# Interface substitutions in a minibinder against a VOC domain-containing protein

A loop phenylalanine is the most distinctive residue of this site on the target, a VOC domain-containing protein. An aspartate in the same loop offers hydrogen bonds, and further phenylalanines on a strand and a helix provide nonpolar surface. The binder is a 91-residue minibinder that meets the site with three helices. All structures and binding outcomes here are computed, and none is measured.

Target sequence: MIFVNLPTDDLAAADAFYGALGFTKNEQFSDENASSWVISESITVMVLARNFFATFLVGTDAPHLPGAGGDREVLNALSCESTEEVDQLMSLAAANGGSTYRQANAPFPGMYQGAFADPDGHVWELAWMDPEAMQG

Starting binder: GLRVVYEGLSPETAERLEELARKYRGTFFAILMNNGAALEDAAELANPVFRKNARGEYVFVFERPTEGLTDAQREIYEEFFRQAEEILRRR

Residues belong to the binder unless marked as the target's; both chains start with a Phe29. Each mutant is made from the running best, initially the starting binder, and its substitutions are discarded unless stated otherwise.

## 1. Positions 24, 25, 30 and 72

This mutant changes tyrosine 24 to histidine, arginine 25 to valine, alanine 30 to glutamine and alanine 72 to phenylalanine. Tyr24 grazes target Asp31, Arg25 lies against target Gln28 and Phe29, and Ala30 and Ala72 meet target Phe52 and Thr55, respectively.

The set is expected to weaken the complex greatly. No reliable pose emerges, so contacts cannot explain the loss.

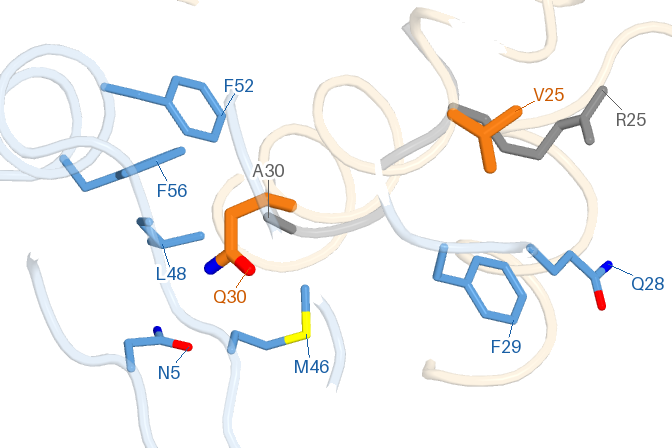
Alanine 30 to glutamine and arginine 25 to valine, with old side chains gray, new ones orange, and target residues including Gln28, Phe29 and Phe52 blue. In every panel, a dashed line is a polar contact in that particular model; a bond that most other predictions lack is treated as absent in the text.

## 2. Position 23

The single substitution is lysine 23 to phenylalanine, in helix 1, where Lys23 only brushes target Asp31.

In summary, the prediction is a setback. Phe23 makes the same marginal contact, leaving the result unexplained, although a positive charge may suit the neighboring aspartate better than a ring does.

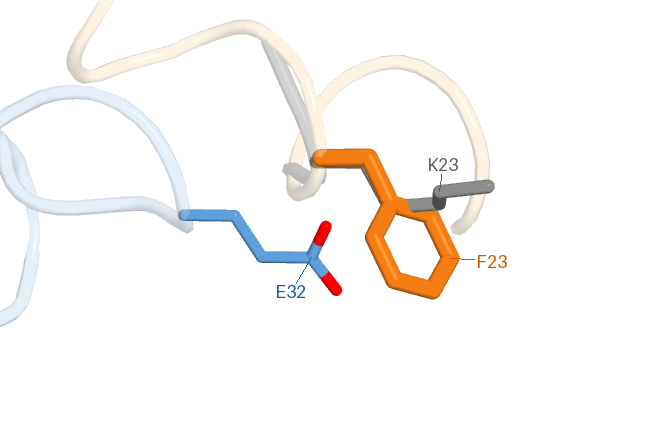
Lysine 23 to phenylalanine, shown with target Glu32.

## 3. Position 29

Phenylalanine 29 to isoleucine replaces a helix 1 ring that rests against target Phe3, Phe29 and Met46.

Modelled against the target, this mutant loses affinity. Ile29 reaches only target Phe29, which gains contact with Leu39 but loses Arg25, and Thr27 loses its hydrogen bond to target Asn33. Isoleucine branches close to the backbone and may fit this helical position poorly.

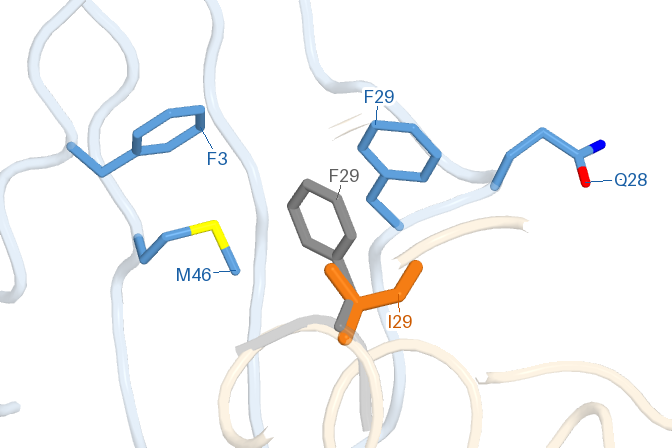
Phenylalanine 29 to isoleucine, with target Phe3, Phe29 and Met46.

## 4. Positions 25, 31, 43 and 72

The substitutions are arginine 25 to alanine, isoleucine 31 to phenylalanine, alanine 43 to arginine and alanine 72 to valine. Arg25 and Ala43 share target Phe29, Ile31 meets target Phe52 and Phe56, and Ala72 touches target Thr55.

Taken together, they appear to disfavor predicted binding. Phe31, Arg43 and Val72 keep their predecessors' partners, but Ala25 scarcely reaches the target. Gln73 and Ile76 also lose their packing against target Thr55 and Phe52. Either the shortened residue 25 or the looser helix 3 could be responsible.

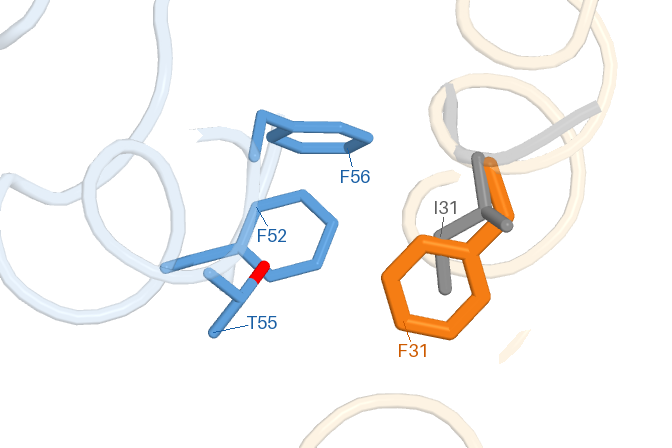
Isoleucine 31 to phenylalanine, with target Phe52, Thr55 and Phe56.

## 5. Positions 25, 43 and 73

This mutant combines arginine 25 to histidine, alanine 43 to leucine and glutamine 73 to leucine. Arg25 and Ala43 touch target Phe29, while Gln73, in helix 3, hydrogen-bonds to the backbone of target Thr55.

If tested, it is predicted to fall behind the running best. His25 bonds to the backbone of target Gln28, Leu43 and Asn47 meet target Phe29, and Leu73 lies against target Thr55 and Phe56. Leucine cannot supply glutamine's hydrogen bond, however, and Thr27 loses its bond to target Asn33. The added packing may not repay these losses.

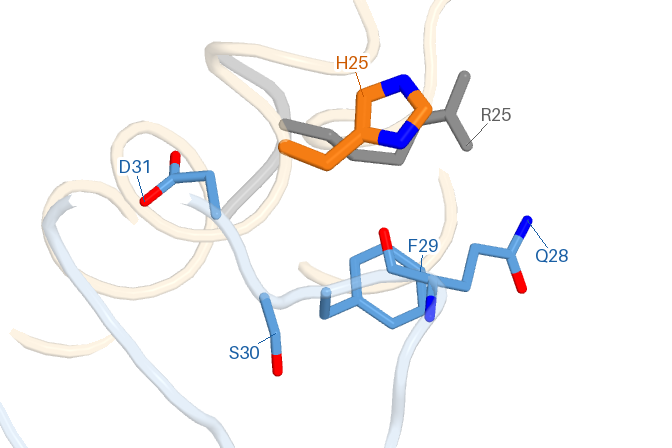
Arginine 25 to histidine, with target Gln28 through Asp31.

## 6. Positions 23, 33, 72 and 73

The changes are lysine 23 to histidine, methionine 33 to tyrosine, alanine 72 to tyrosine and glutamine 73 to phenylalanine. Lys23 skims target Asp31, Met33 touches target Phe3, and Ala72 and Gln73 meet target Thr55.

These substitutions are expected to weaken the complex severely. The binder cannot be placed with confidence; several new rings may be too bulky for the interface.

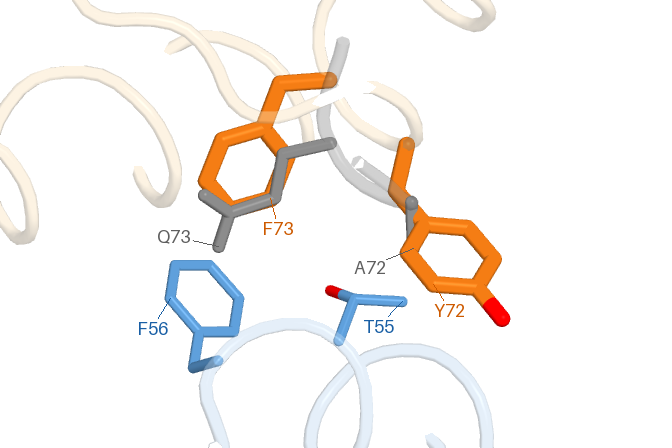
Glutamine 73 to phenylalanine and alanine 72 to tyrosine, with target Thr55 and Phe56.

## 7. Positions 25, 31, 39 and 70

This mutant carries arginine 25 to phenylalanine, isoleucine 31 to valine, leucine 39 to asparagine and threonine 70 to valine. Arg25, Ile31 and Leu39 all touch target phenylalanines, and Thr70, in a loop, hydrogen-bonds to the backbone of target Thr55.

The computed result amounts to a large setback, with no dependable pose. Loss of the threonine hydroxyl and reduced nonpolar surface at positions 31 and 39 are possible contributors.

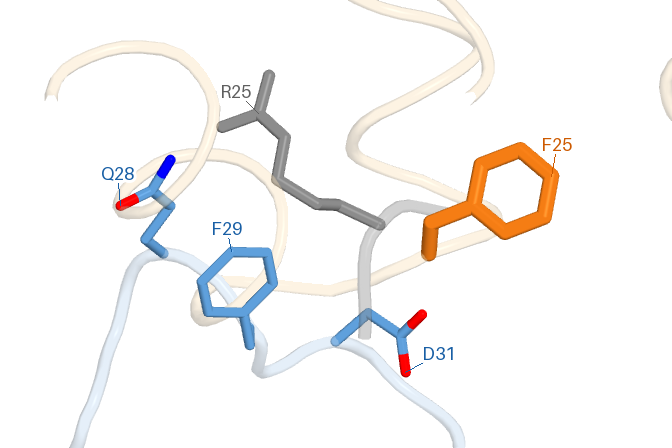
Arginine 25 to phenylalanine, overlaid on the earlier design's pose, with target Gln28, Phe29 and Asp31.

## 8. Position 43

Alanine 43 to glutamate lengthens a helix 2 side chain that touches target Phe29.

Evaluated against the target, the mutant shows a predicted gain in affinity and becomes the running best. Glu43 has the same partner, so the contacts offer no clear explanation. Its longer chain may cover more of the ring while leaving the charge in water.

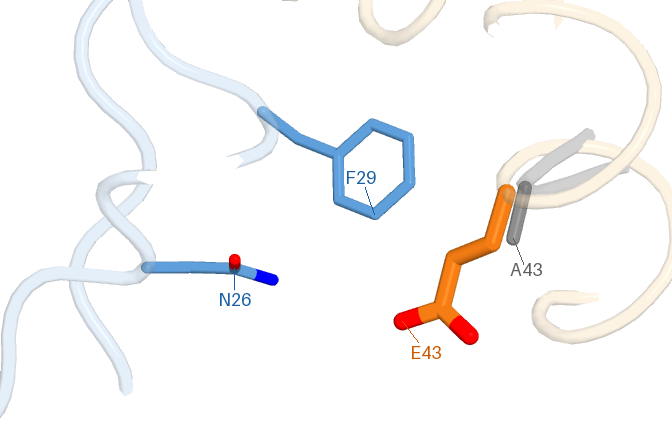
Alanine 43 to glutamate, with target Asn26 and Phe29.

## 9. Positions 27, 30, 43 and 70

The substitutions are threonine 27 to alanine, alanine 30 to leucine, glutamate 43 to methionine and threonine 70 to serine. Thr27 hydrogen-bonds to target Asp31 and Asn33 and, like Ala30, touches target Phe52. Glu43 meets target Phe29, and Thr70 bonds to target Thr55.

As a group, they appear to disfavor binding strongly in the model, and no trustworthy pose remains. Alanine lacks the hydroxyl of Thr27, and Leu30 may crowd target Phe52, but neither effect is isolated.

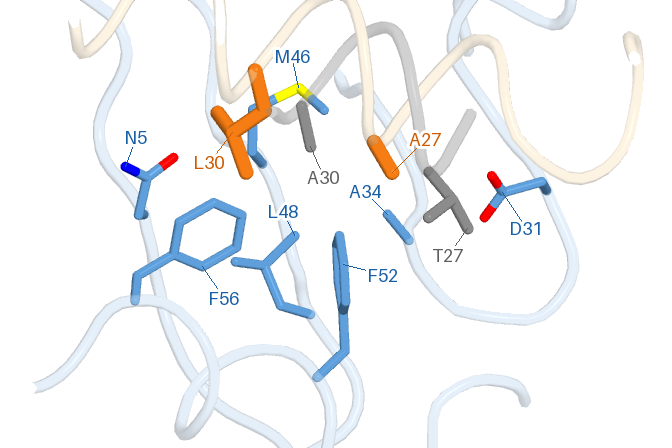
Alanine 30 to leucine and threonine 27 to alanine, with target Asp31, Leu48 and Phe52.

## 10. Positions 25, 39, 43 and 76

This mutant changes arginine 25 to proline, leucine 39 to arginine, glutamate 43 to leucine and isoleucine 76 to histidine. Arg25 and Glu43 contact target Phe29, Leu39 now only grazes target Met1 and Phe3, and Ile76 meets target Phe52.

In a test, it would be expected to finish far behind the running best. Its placement is uncertain. Proline lacks a backbone amide hydrogen and may distort helix 1 beside the target loop.

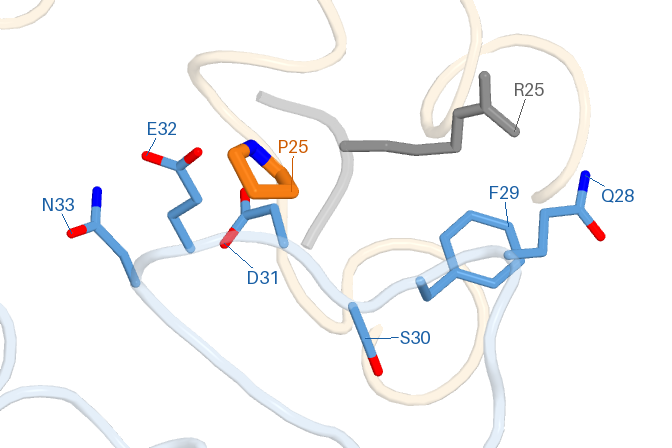
Arginine 25 to proline, overlaid on the earlier design's pose, with target Gln28 through Asn33.

## 11. Positions 23, 31 and 72

The changes are lysine 23 to arginine, isoleucine 31 to asparagine and alanine 72 to aspartate. Lys23 brushes target Asp31, Ile31 rests against target Phe52 and Phe56, and Ala72 touches target Thr55.

The combination is expected to weaken the complex greatly. Every position keeps its partners, which suggests a chemical mismatch: Asn31 and Asp72 may shed water without gaining hydrogen bonds in return.

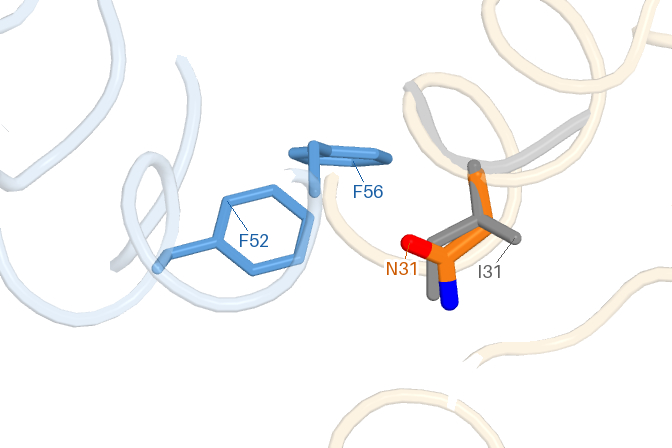
Isoleucine 31 to asparagine, with target Phe52 and Phe56.

## 12. Positions 24, 76 and 78

This mutant combines tyrosine 24 to asparagine, isoleucine 76 to alanine and glutamate 78 to serine. Tyr24 skims target Asp31; in helix 3, Ile76 meets target Phe52 and Glu78 has no stable target partner.

Overall, the prediction is a setback. Asn24 remains marginal, neither Ala76 nor Ser78 holds a target contact, and Gln73 loses its packing against target Thr55. Poorer coverage of the target helix is a likely cause.

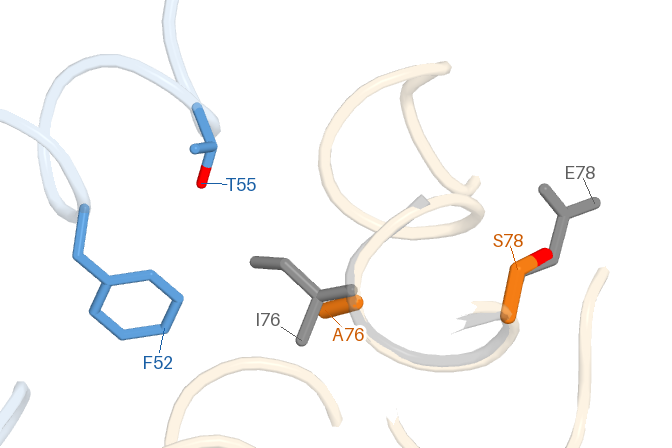
Isoleucine 76 to alanine and glutamate 78 to serine, with target Phe52 and Thr55.

## 13. Positions 23, 25 and 73

The substitutions are lysine 23 to threonine, arginine 25 to asparagine and glutamine 73 to methionine. Lys23 grazes target Asp31, Arg25 lies along target Gln28 and Phe29, and Gln73 bonds to target Thr55 while touching target Phe56.

Against the target, this mutant shows a computed loss in affinity. Thr23 and Asn25 make only glancing contacts with the target loop, and Met73 keeps the packing without the hydrogen bond. Reach at position 25 and polarity at 73 may both matter.

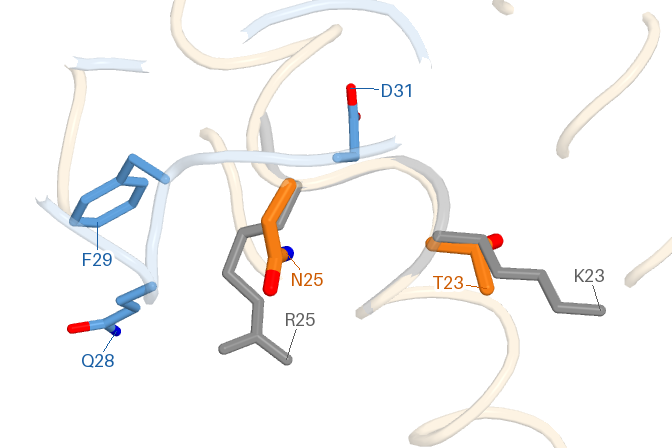
Arginine 25 to asparagine and lysine 23 to threonine, with target Gln28, Phe29 and Asp31.

## 14. Positions 25, 27, 30 and 76

This mutant carries arginine 25 to tyrosine, threonine 27 to glutamine, alanine 30 to glutamine and isoleucine 76 to valine. Arg25 and Thr27 engage the target loop, and Thr27, Ala30 and Ile76 all touch target Phe52.

Taken together, the changes appear highly unfavorable to predicted binding. No reliable pose results. Larger side chains at 27 and 30 may leave too little room for target Phe52.

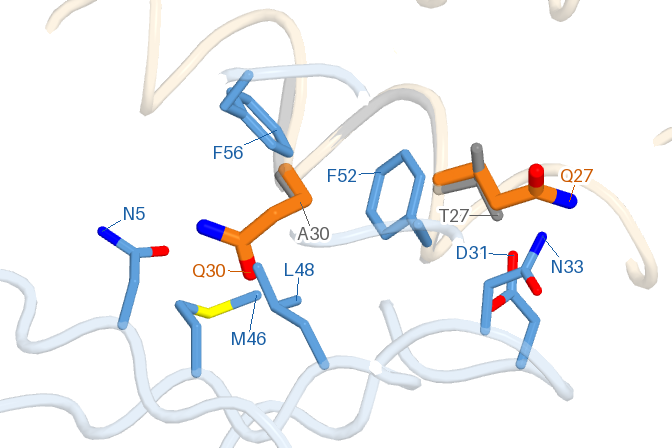
Threonine 27 to glutamine and alanine 30 to glutamine, overlaid on the earlier design's pose, with target Asp31, Asn33 and Phe52.

## 15. Positions 33, 39 and 74

The changes are methionine 33 to leucine, leucine 39 to proline and arginine 74 to lysine. Met33 rests against target Phe3, Leu39 in helix 2 hardly reaches it, and Arg74 has no lasting target contact.

If tested, this mutant is predicted to come out ahead of the running best, and all three substitutions are carried forward. Leu33 and Pro39 both contact target Phe3, while binder Phe29 leaves it. A closer fit around that strand residue is plausible, though no substitution can be credited alone.

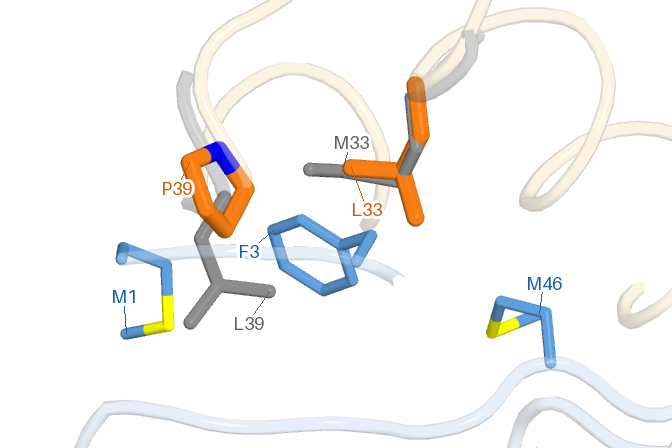
Leucine 39 to proline and methionine 33 to leucine, with target Met1, Phe3 and Met46.

## 16. Positions 29, 43, 64 and 66

This mutant combines phenylalanine 29 to alanine, glutamate 43 to arginine, arginine 64 to tyrosine and threonine 66 to glutamate. Binder Phe29 touches target Phe29 and Met46, and Glu43 also meets target Phe29. Arg64, in a strand, and Thr66, in a loop, lack stable target contacts.

The set is expected to strengthen the complex and is retained. Ala29 touches target Phe29, and Arg43 spans target Gln28 and Phe29. Arg25 leaves target Phe29 for target Glu27, gaining packing, a salt bridge and a hydrogen bond to its backbone. Ala46 loses target Phe29, and Thr27 loses its bond to target Asn33. Removing the binder's ring may let the target loop settle differently, but that change is not isolated.

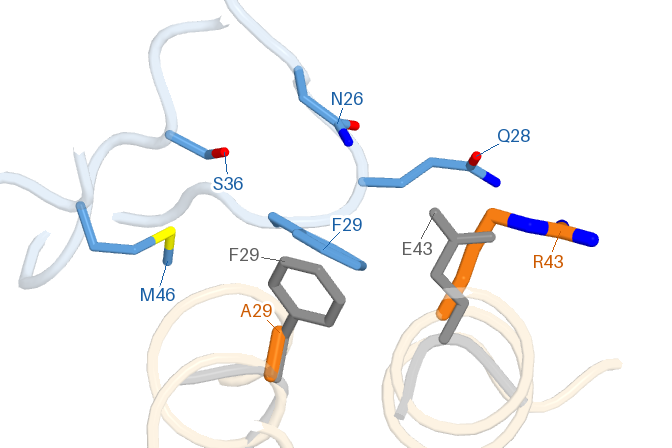
Phenylalanine 29 to alanine and glutamate 43 to arginine, with target Gln28, Phe29 and Met46.

## The resulting design

Mutant 16 is the best overall, with a confidently modelled interface and a large predicted improvement over the start. It carries Leu33, Pro39 and Lys74 from mutant 15, and adds Ala29, Tyr64, Glu66 and Arg43, which supersedes Glu43.

Final binder: GLRVVYEGLSPETAERLEELARKYRGTFAAILLNNGAAPEDARELANPVFRKNARGEYVFVFEYPEEGLTDAQKEIYEEFFRQAEEILRRR

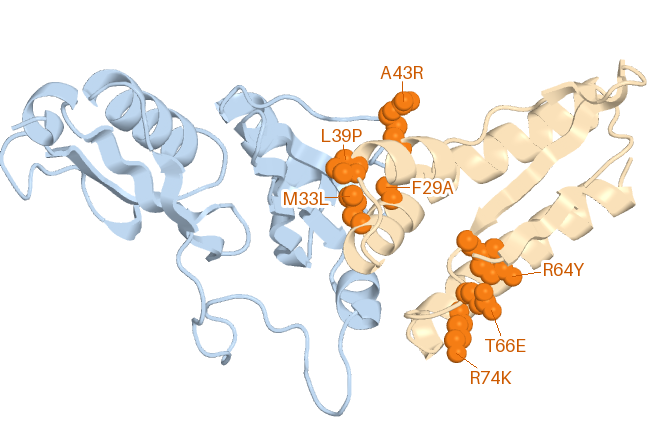
The final complex, with the target pale blue, the binder pale orange and side chains that differ from the start as orange spheres.

## What the target wants from a binder

At the target loop, the predictions favor Arg25 reaching target Glu27, with the backbone of residues 25 to 27 and the Thr27 hydroxyl bonding to target Asp31. Beside target Phe29, they favor a long side chain with a charged tip at position 43, and either charge appears in an improved mutant. Position 29 can be alanine in the final combination, although isoleucine alone is unfavorable in the starting binder.

Target Phe52 and Phe56 are best served by a small Ala30 and nonpolar Ile31 and Ile76, and target Phe3 by Leu33 and Pro39. Thr70 and Gln73 supply hydrogen bonds to the backbone of target Thr55.

The predictions argue against replacing Arg25 or Thr27, enlarging Ala30, making position 31 polar, shortening Ile76, removing hydrogen-bonding groups at 70 or 73, or placing phenylalanine at 23. Except for the last, these cautions rest on combined substitutions, so the individual effects remain inferences.